Side-chain changes in a nanobody against a Fic family toxin

The surface this nanobody covers, on the toxin component of a Fic family toxin-antitoxin system, is built mainly from two helical stretches and the loop between them. The helices display leucines and a tryptophan among polar neighbours, and the loop is rich in acidic side chains.

Target sequence: MLLQIDLSWLLDIAQQEIPGDPEIADWGALEAARARHAFRVMDIPVYEHPHHRAAALLEQFVRVPALEHSNELYGVVVAAAYLHACGRQVSITSEEAIDLVERVAEGRIDVRQVAAVLKEWTR

Starting nanobody: QWQLVESGGGLVQAGGSLRLSCTASGFIVSENAMGWYRQTAGNEREWVAFINRNGRTNYADSVKGRFTISRDNAKNTVYLQMNSLKPEDTAVYYCAAYLRSLKILSWGQGTPVTVSS

This is the structural model for those sequences.
């Protein structure tokens, strides 16, 4: 069963996990992330892999900043929090997270590839 | 217990103006992010505008330049000034609040706006 997120959850993570308690710089970016995450094609199953859903959230926030600062951290934290909420343990080093974020920011890796990386980091 | 009460909706001709009000009770509007969504029949709610605690405003592209969100802290009220209204602005408008102490996004009951040709 795939966990669905809402805006309250995204805001709670920002408030709890991001140092400095940043304000929202772009509410539209938050709404887009939630909508993309919840996307369904009529009569077609939603994207069914927790890692793919987590990857979409990470990519969204790295590429389309929602907070006034620390958006790269936010993307990683949101993705990890989603996987944890789905019953997965995420284990990564800071260097691994920085490398992934840089590849996403530079467009060198797509969402499917991000999902594969996240899968390697989870149990 | 908290509450959000919208008012000011109604029927207006295209090109006209309307000001919506949202009065909060049970929390202080300036300590929270406040905003507006709208919904047409058969569609999901659409974000319209938010005002952050620090007064910074954000708008959906479809309303930029025509709508202005503001607040009156003494009245614990948030406003949406809607100018140059179009028939496609017809919707039920909902006040929204991100209640930081409770970590939830809360909604009012809505106020209908109809823009006629």
């Amino acid at each position: 069963m795939l966990l669905q997120i809402d805006l309250s959850w995204l805001l709670d993570i920002a408030q709890q996990e991001i140092p400095g308690d940043p304000e929202i710089a772009d509410w539209g970016a938050l709404e887009a992330a939630r909508a993309r995450h919840a996307f369904r094609v009529m009569d077609i199953p939603v994207y069914e892999h927790p890692h793919h859903r987590a990857a979409a959230l990470l990519e969204q926030f790295v590429r389309v900043p929602a907070l006034e600062h620390s958006n790269e951290l936010y993307g990683v934290v949101v993705a990890a929090a989603y996987l944890h909420a789905c019953g997965r343990q995420v284990s990564i080093t800071s260097e691994e997270a920085i490398d992934l974020v840089e590849r996403v920011a530079e467009g060198r890796i797509d969402v499917r590839q991000v999902a594969a990386v996240l899968k390697e980091w989870t149990r | 217990q908290w509450q959000l009460v919208e008012s000011g909706g109604g029927l207006v001709q295209a090109g006209g103006s309307l000001r919506l009000s949202c009065t909060a009770s049970g929390f202080i509007v300036s300590e929270n992010a406040m905003g507006w969504y709208r919904q047409t029949a058969g569609n999901e709610r659409e974000w319209v505008a938010f005002i952050n605690r620090n007064g910074r405003t954000n708008y959906a592209d479809s309303v930029k330049g025509r709508f202005t969100i503001s607040r009156d802290n003494a009245k614990n009220t948030v406003y949406l000034q809607m100018n140059s209204l179009k028939p496609e602005d017809t919707a039920v408008y909902y006040c929204a609040a991100y209640l930081r102490s409770l970590k939830i996004l809360s909604w009012g009951q809505g106020t209908p706006v109809t823009v006629s040709s």

All structures and binding effects here are computed, and none is an experimental measurement. Numbering runs sequentially along each chain and follows no antibody scheme. Each candidate changes the binder and is compared with the baseline, the best design so far.

1. Does binding rise after F50L? Prediction: No, it falls. In the starting design, Phe50 of CDR2 rests against target Trp27. With leucine, the binder has no reliable placement, which suggests that a smaller, branched side chain replaces the aromatic ring poorly.

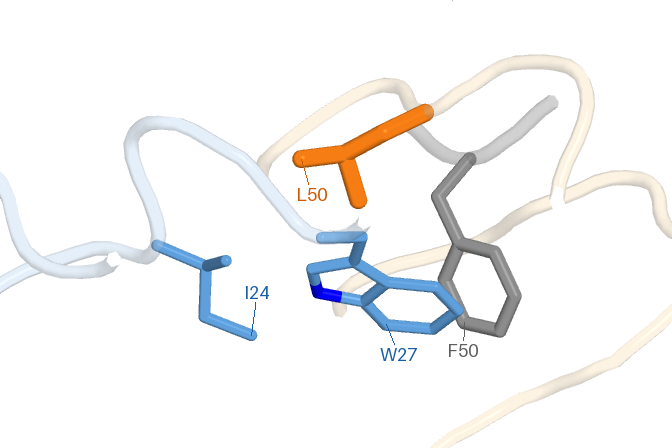
F50L beside target Ile24 and Trp27, with the old side chain gray, the new one orange and target residues blue. These views use one predicted model apiece and draw its polar contacts as dashes; the description keeps to bonds found in a majority of the models.

2. How does N54R+R56S alter recognition of the target? Prediction: Recognition improves. In CDR2, Arg54 keeps the asparagine's contact with target Glu23 and adds a salt bridge to target Glu68, while Ser56 gives up a glancing contact with target Ala25. Target Trp27 gains a hydrogen bond from binder Tyr37, but loses one from binder Asn52 and its packing with binder Ala33. The new charge pair plausibly helps, though neither change is tested alone. This candidate becomes the baseline.

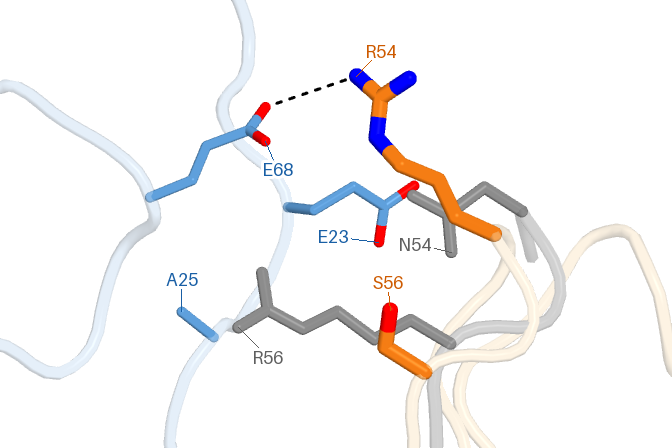
N54R+R56S with target Glu23, Ala25 and Glu68.

3. What does L105Q do to the strength of the complex? Prediction: It weakens it greatly. Leu105 in CDR3 lies against target Leu7, and its backbone hydrogen-bonds to target Ser8. The glutamine variant finds no convincing fit, probably because a polar amide suits this greasy patch badly.

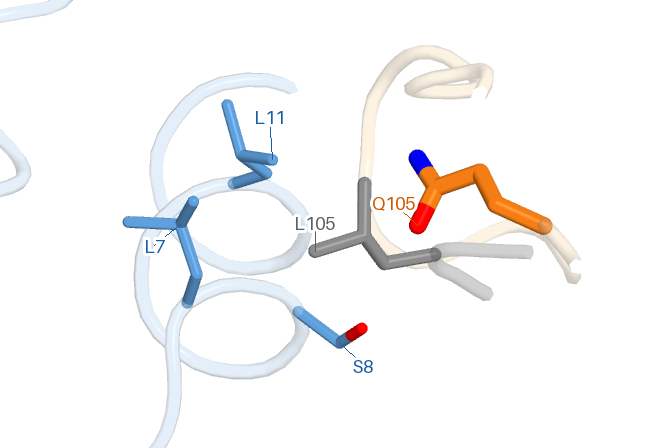
L105Q overlaid on the baseline pose, near target Leu7, Ser8 and Leu11.

4. Does binding increase with R53N+R100K? Prediction: No, it drops steeply. Arg53 in CDR2 forms salt bridges with target Asp21 and Glu23, and Arg100 in CDR3 engages target Asp21 and Gln15. The pair of changes removes one positive charge and reshapes another, leaving the pose uncertain.

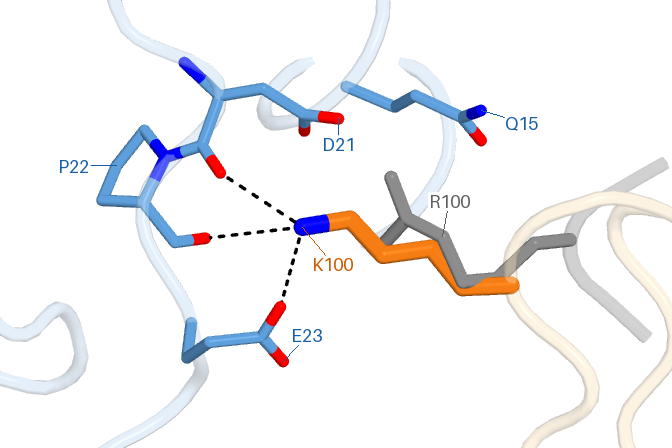
The R100K change with target Gln15, Asp21, Pro22 and Glu23.

5. How does R100K alone affect recognition? Prediction: Recognition worsens. Lysine keeps the salt bridge to target Asp21 and the packing against target Gln15, but the backbone hydrogen bond to Gln15 disappears, as does binder Arg53's bridge to Asp21. Charge alone seems insufficient, and arginine's shape may help align both loops.

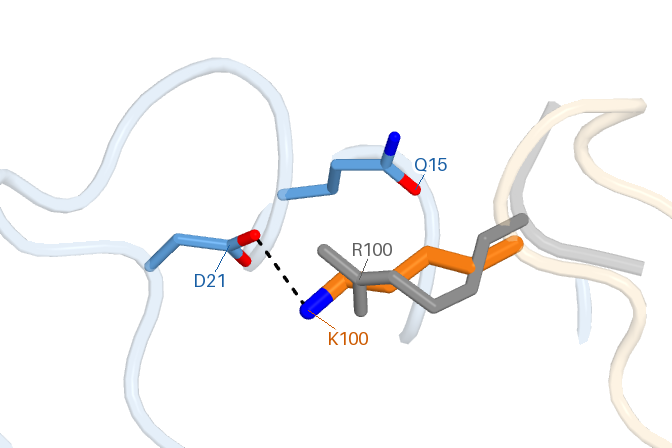
R100K beside target Gln15 and Asp21.

6. What does Y98M do to the complex? Prediction: It weakens it severely. Tyr98 in CDR3 presses on target Leu11 and hydrogen-bonds to target Gln15. Methionine yields no dependable pose, perhaps because it offers hydrophobic bulk without the ring or its hydroxyl.

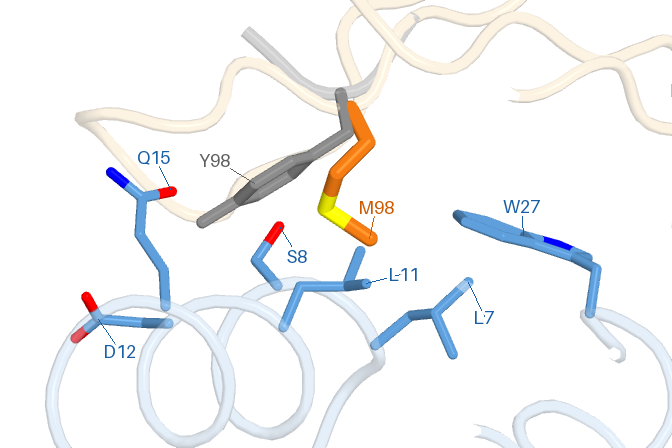
Y98M overlaid on the baseline pose, with target residues including Leu11 and Gln15.

7. Is binding stronger after E31T+R54N? Prediction: No, it is far weaker. The binder's Glu31, in CDR1, has no stable target contact, whereas Arg54 pairs with target Glu68. Losing that charge pair could explain why the variant has no clear placement, but the threonine may also contribute.

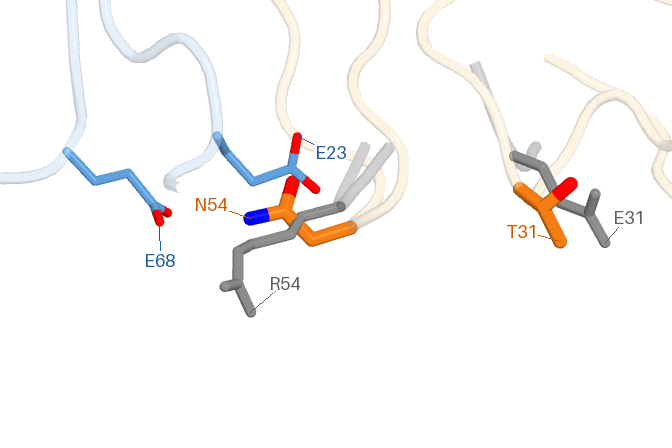
E31T+R54N with target Glu23 and Glu68.

8. How does R54Y alter recognition? Prediction: Recognition becomes much worse. Binder Arg54 lies along target Glu23 and reaches target Glu68. Tyrosine is large but neutral, and the model cannot settle on a pose, so this acidic spot appears to want positive charge more than bulk.

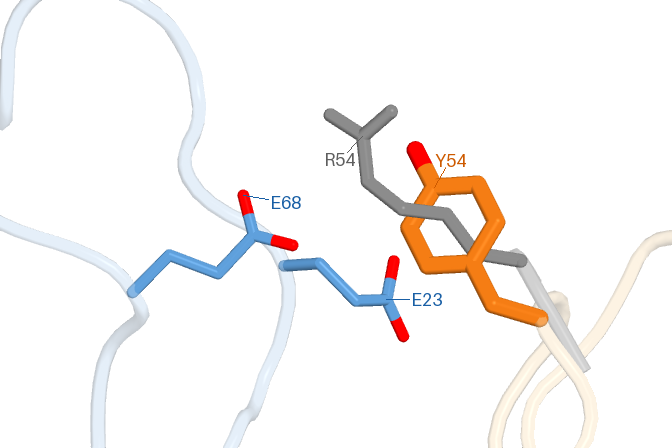
R54Y beside target Glu23 and Glu68.

9. What happens to the strength of the complex with N58Y+Y98H? Prediction: It falls sharply. In the baseline, Asn58 of CDR2 hydrogen-bonds to the backbone of target Ala25 and touches target Asp26, while binder Tyr98 meets target Leu11 and Gln15. No trustworthy pose emerges, and either substitution could be responsible.

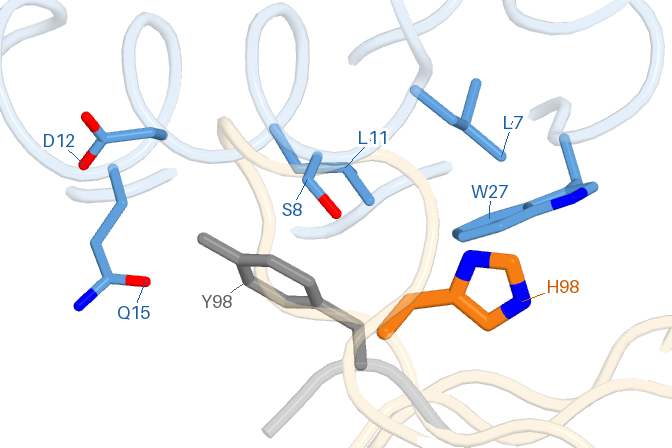
The Y98H change overlaid on the baseline pose, near target Leu11, Asp12 and Gln15.

10. Does binding rise after R54N+K103N? Prediction: No, it falls a long way. Binder Arg54 bridges to target Glu68, and Lys103 in CDR3 brushes target Ser8, Asp12, Gln15 and Gln16. The docking becomes doubtful, possibly because two positive charges vanish opposite an acidic surface.

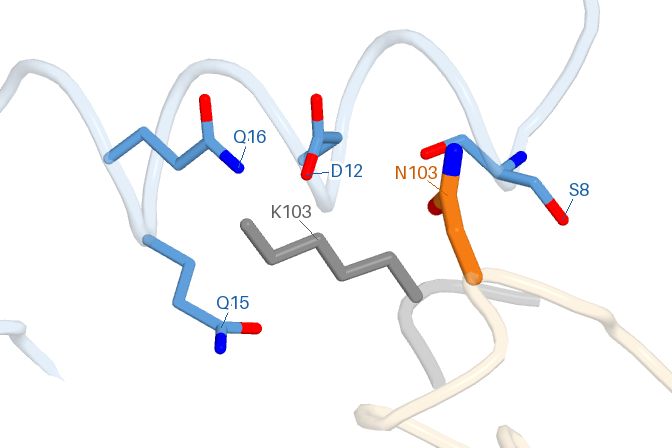
The K103N change with target Ser8, Asp12, Gln15 and Gln16.

11. How does recognition respond to I104L? Prediction: It deteriorates greatly. Ile104 in CDR3 only grazes target Ser8, yet its isomer leaves the binder without a credible placement. The contacts do not explain this result.

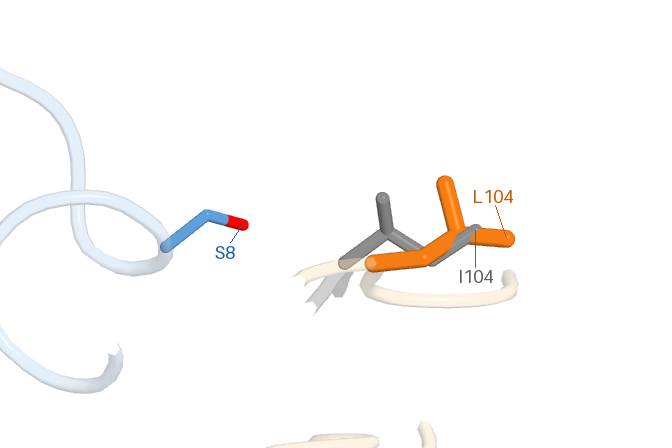
I104L overlaid on the baseline pose, beside target Ser8.

12. What does L105F do to the strength of the complex? Prediction: Nothing notable. Phenylalanine keeps the contact with target Leu7 and extends to target Leu11 and Trp27. The backbone hydrogen bond to target Ser8 goes, while binder Tyr98 now leans on that serine. Gains and losses may cancel, and the baseline keeps Leu105.

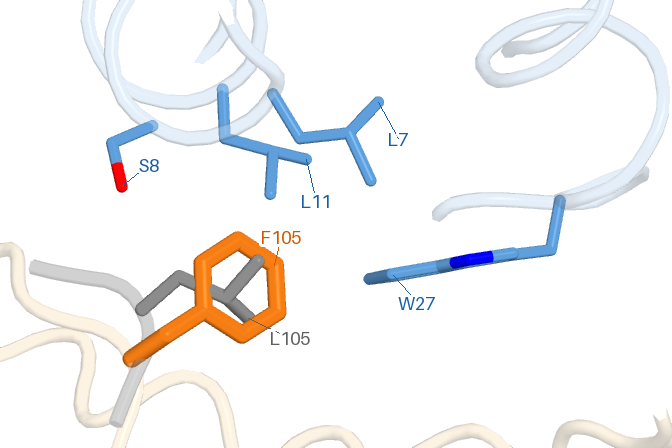
L105F among target Leu7, Ser8, Leu11 and Trp27.

13. Does binding increase with N58L? Prediction: No, it drops heavily. Leucine is close to asparagine in size, but its side chain cannot hydrogen-bond to the backbone of target Ala25. The pose is unresolved, suggesting a need for polarity here beside target Asp26.

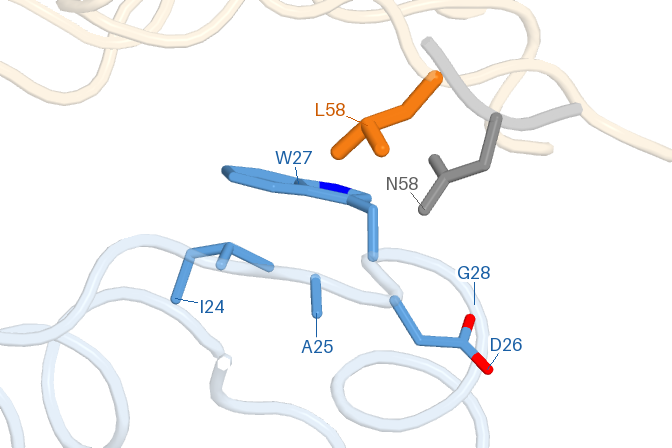
N58L with the target stretch from Ile24 to Gly28.

14. How does R53H change recognition? Prediction: Recognition is far poorer. Histidine is shorter than arginine and mostly uncharged, so it probably cannot sustain the salt bridges to target Asp21 and Glu23. No firm arrangement of the complex is found.

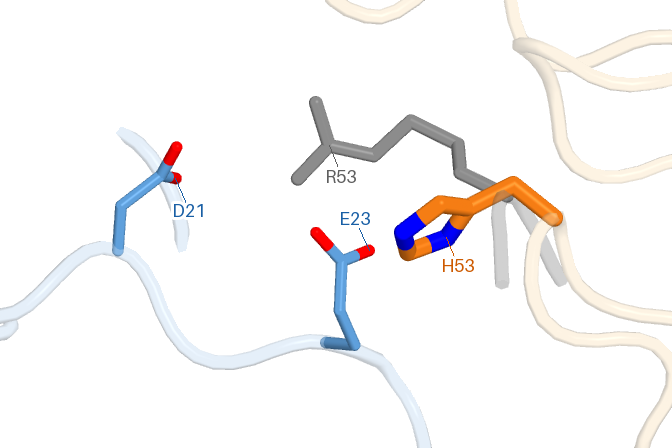
R53H beside target Asp21 and Glu23.

15. What does Y98E do to the complex? Prediction: It weakens it greatly. A carboxylate replaces the ring that covers target Leu11, and the fit becomes unreliable. Since neutral methionine also fares badly, loss of the tyrosine is a likelier common cause than charge.

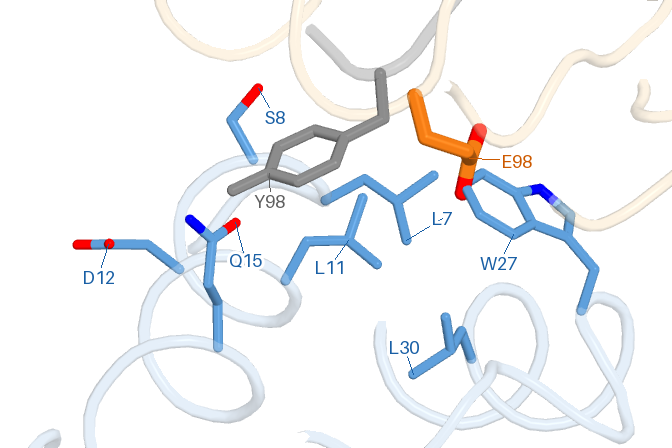
Y98E overlaid on the baseline pose, near target Leu11, Asp12, Gln15 and Trp27.

16. Is binding stronger after K103G? Prediction: No, it is much weaker. Binder Lys103 touches the target only lightly, so its contacts hardly account for the loss of a clear pose. Glycine may loosen CDR3, or the charge near target Asp12 may matter.

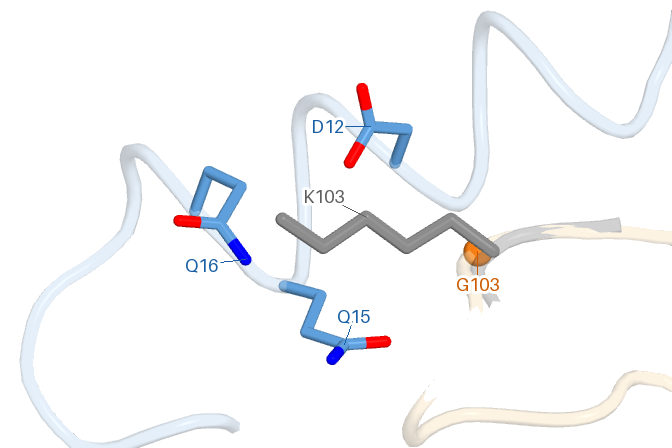
K103G overlaid on the baseline pose, with target Asp12, Gln15 and Gln16.

17. How does R53A+N58R alter recognition? Prediction: Recognition worsens severely. Alanine cannot bridge to target Asp21 and Glu23, and a long arginine replaces the compact amide by target Ala25 and Asp26. Net charge is preserved but the placement is uncertain, so where the charge sits seems to matter.

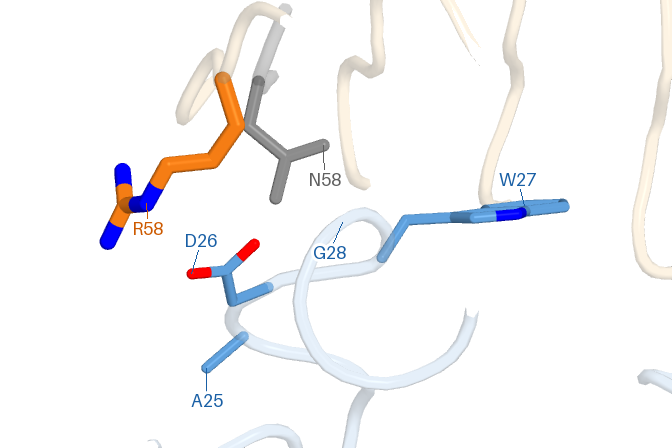
The N58R change with target Ala25, Asp26, Trp27 and Gly28.

18. What does F50M+Y98N do to the strength of the complex? Prediction: It reduces it sharply. The binder gives up the rings facing target Trp27 and Leu11, and no convincing pose remains. This agrees with the single changes at both positions, though the cost cannot be divided between them.

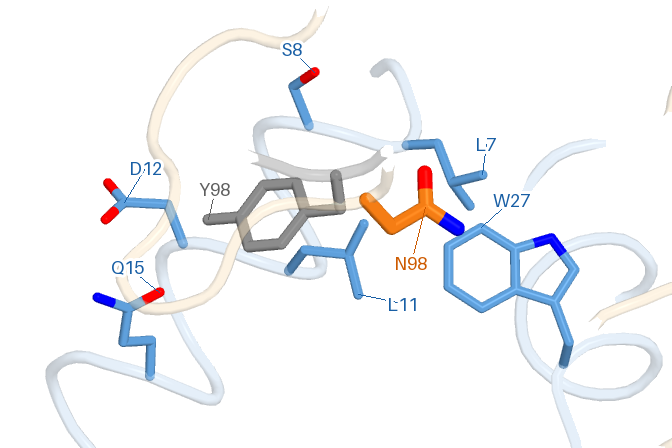
The Y98N change overlaid on the baseline pose, near target Leu11, Gln15 and Trp27.

19. Does binding rise after A33P? Prediction: Yes, it rises greatly. Ala33 in CDR1 only skims target Trp27, whereas proline nestles against target Ile24. Binder Tyr98 gains contact with target Ser8, and binder Asn58 loses its hydrogen bond to target Ala25. Proline's ring probably adds nonpolar packing and may also stiffen the loop. This change is kept.

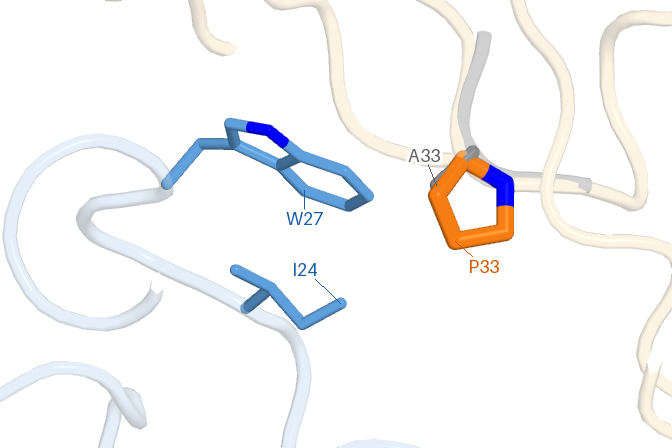
A33P beside target Ile24 and Trp27.

The best design overall carries A33P+N54R+R56S. It is predicted to bind far better than the start, with a confidently modelled interface.

Final nanobody: QWQLVESGGGLVQAGGSLRLSCTASGFIVSENPMGWYRQTAGNEREWVAFINRRGSTNYADSVKGRFTISRDNAKNTVYLQMNSLKPEDTAVYYCAAYLRSLKILSWGQGTPVTVSS

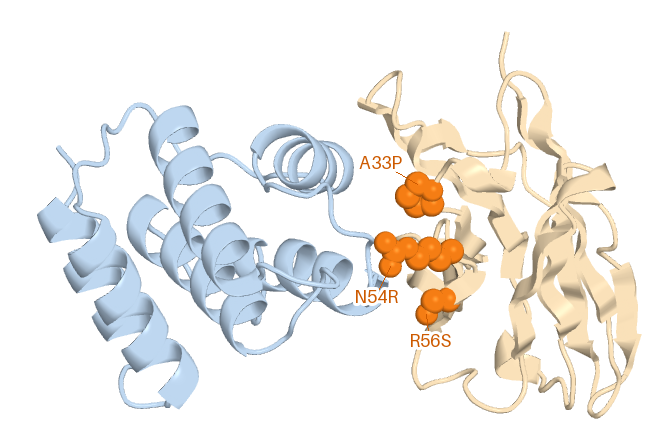
The whole final complex, with the target pale blue, the binder pale orange and the side chains of A33P+N54R+R56S as orange spheres.

What, then, does this target want? Over its hydrophobic patch, the predictions favor rings and nonpolar side chains. Binder Pro33 and Phe50 meet target Ile24, binder Phe50 and framework Trp47 cover target Trp27, and binder Tyr98 lies on target Ser8 and Leu11. Binder position 105, against target Leu7, accepts leucine or phenylalanine.

Around that patch, they favor well-placed positive charges: binder Arg53 at target Asp21 and Glu23, Arg100 at target Asp21, Arg54 at target Glu68, and Lys103, which in the final model pairs with target Asp12. Hydrogen bonds complete the interface, from binder Asn58 to target Asp26, Asn52 to the backbone of target Ile24, and framework Tyr37 to target Trp27 and Glu31.

In the binder, the predictions argue against removing those charges, giving up the rings at 50 and 98, making 105 polar or making 58 hydrophobic. Even conservative swaps, such as lysine at 100 or leucine at 104, carry a predicted cost.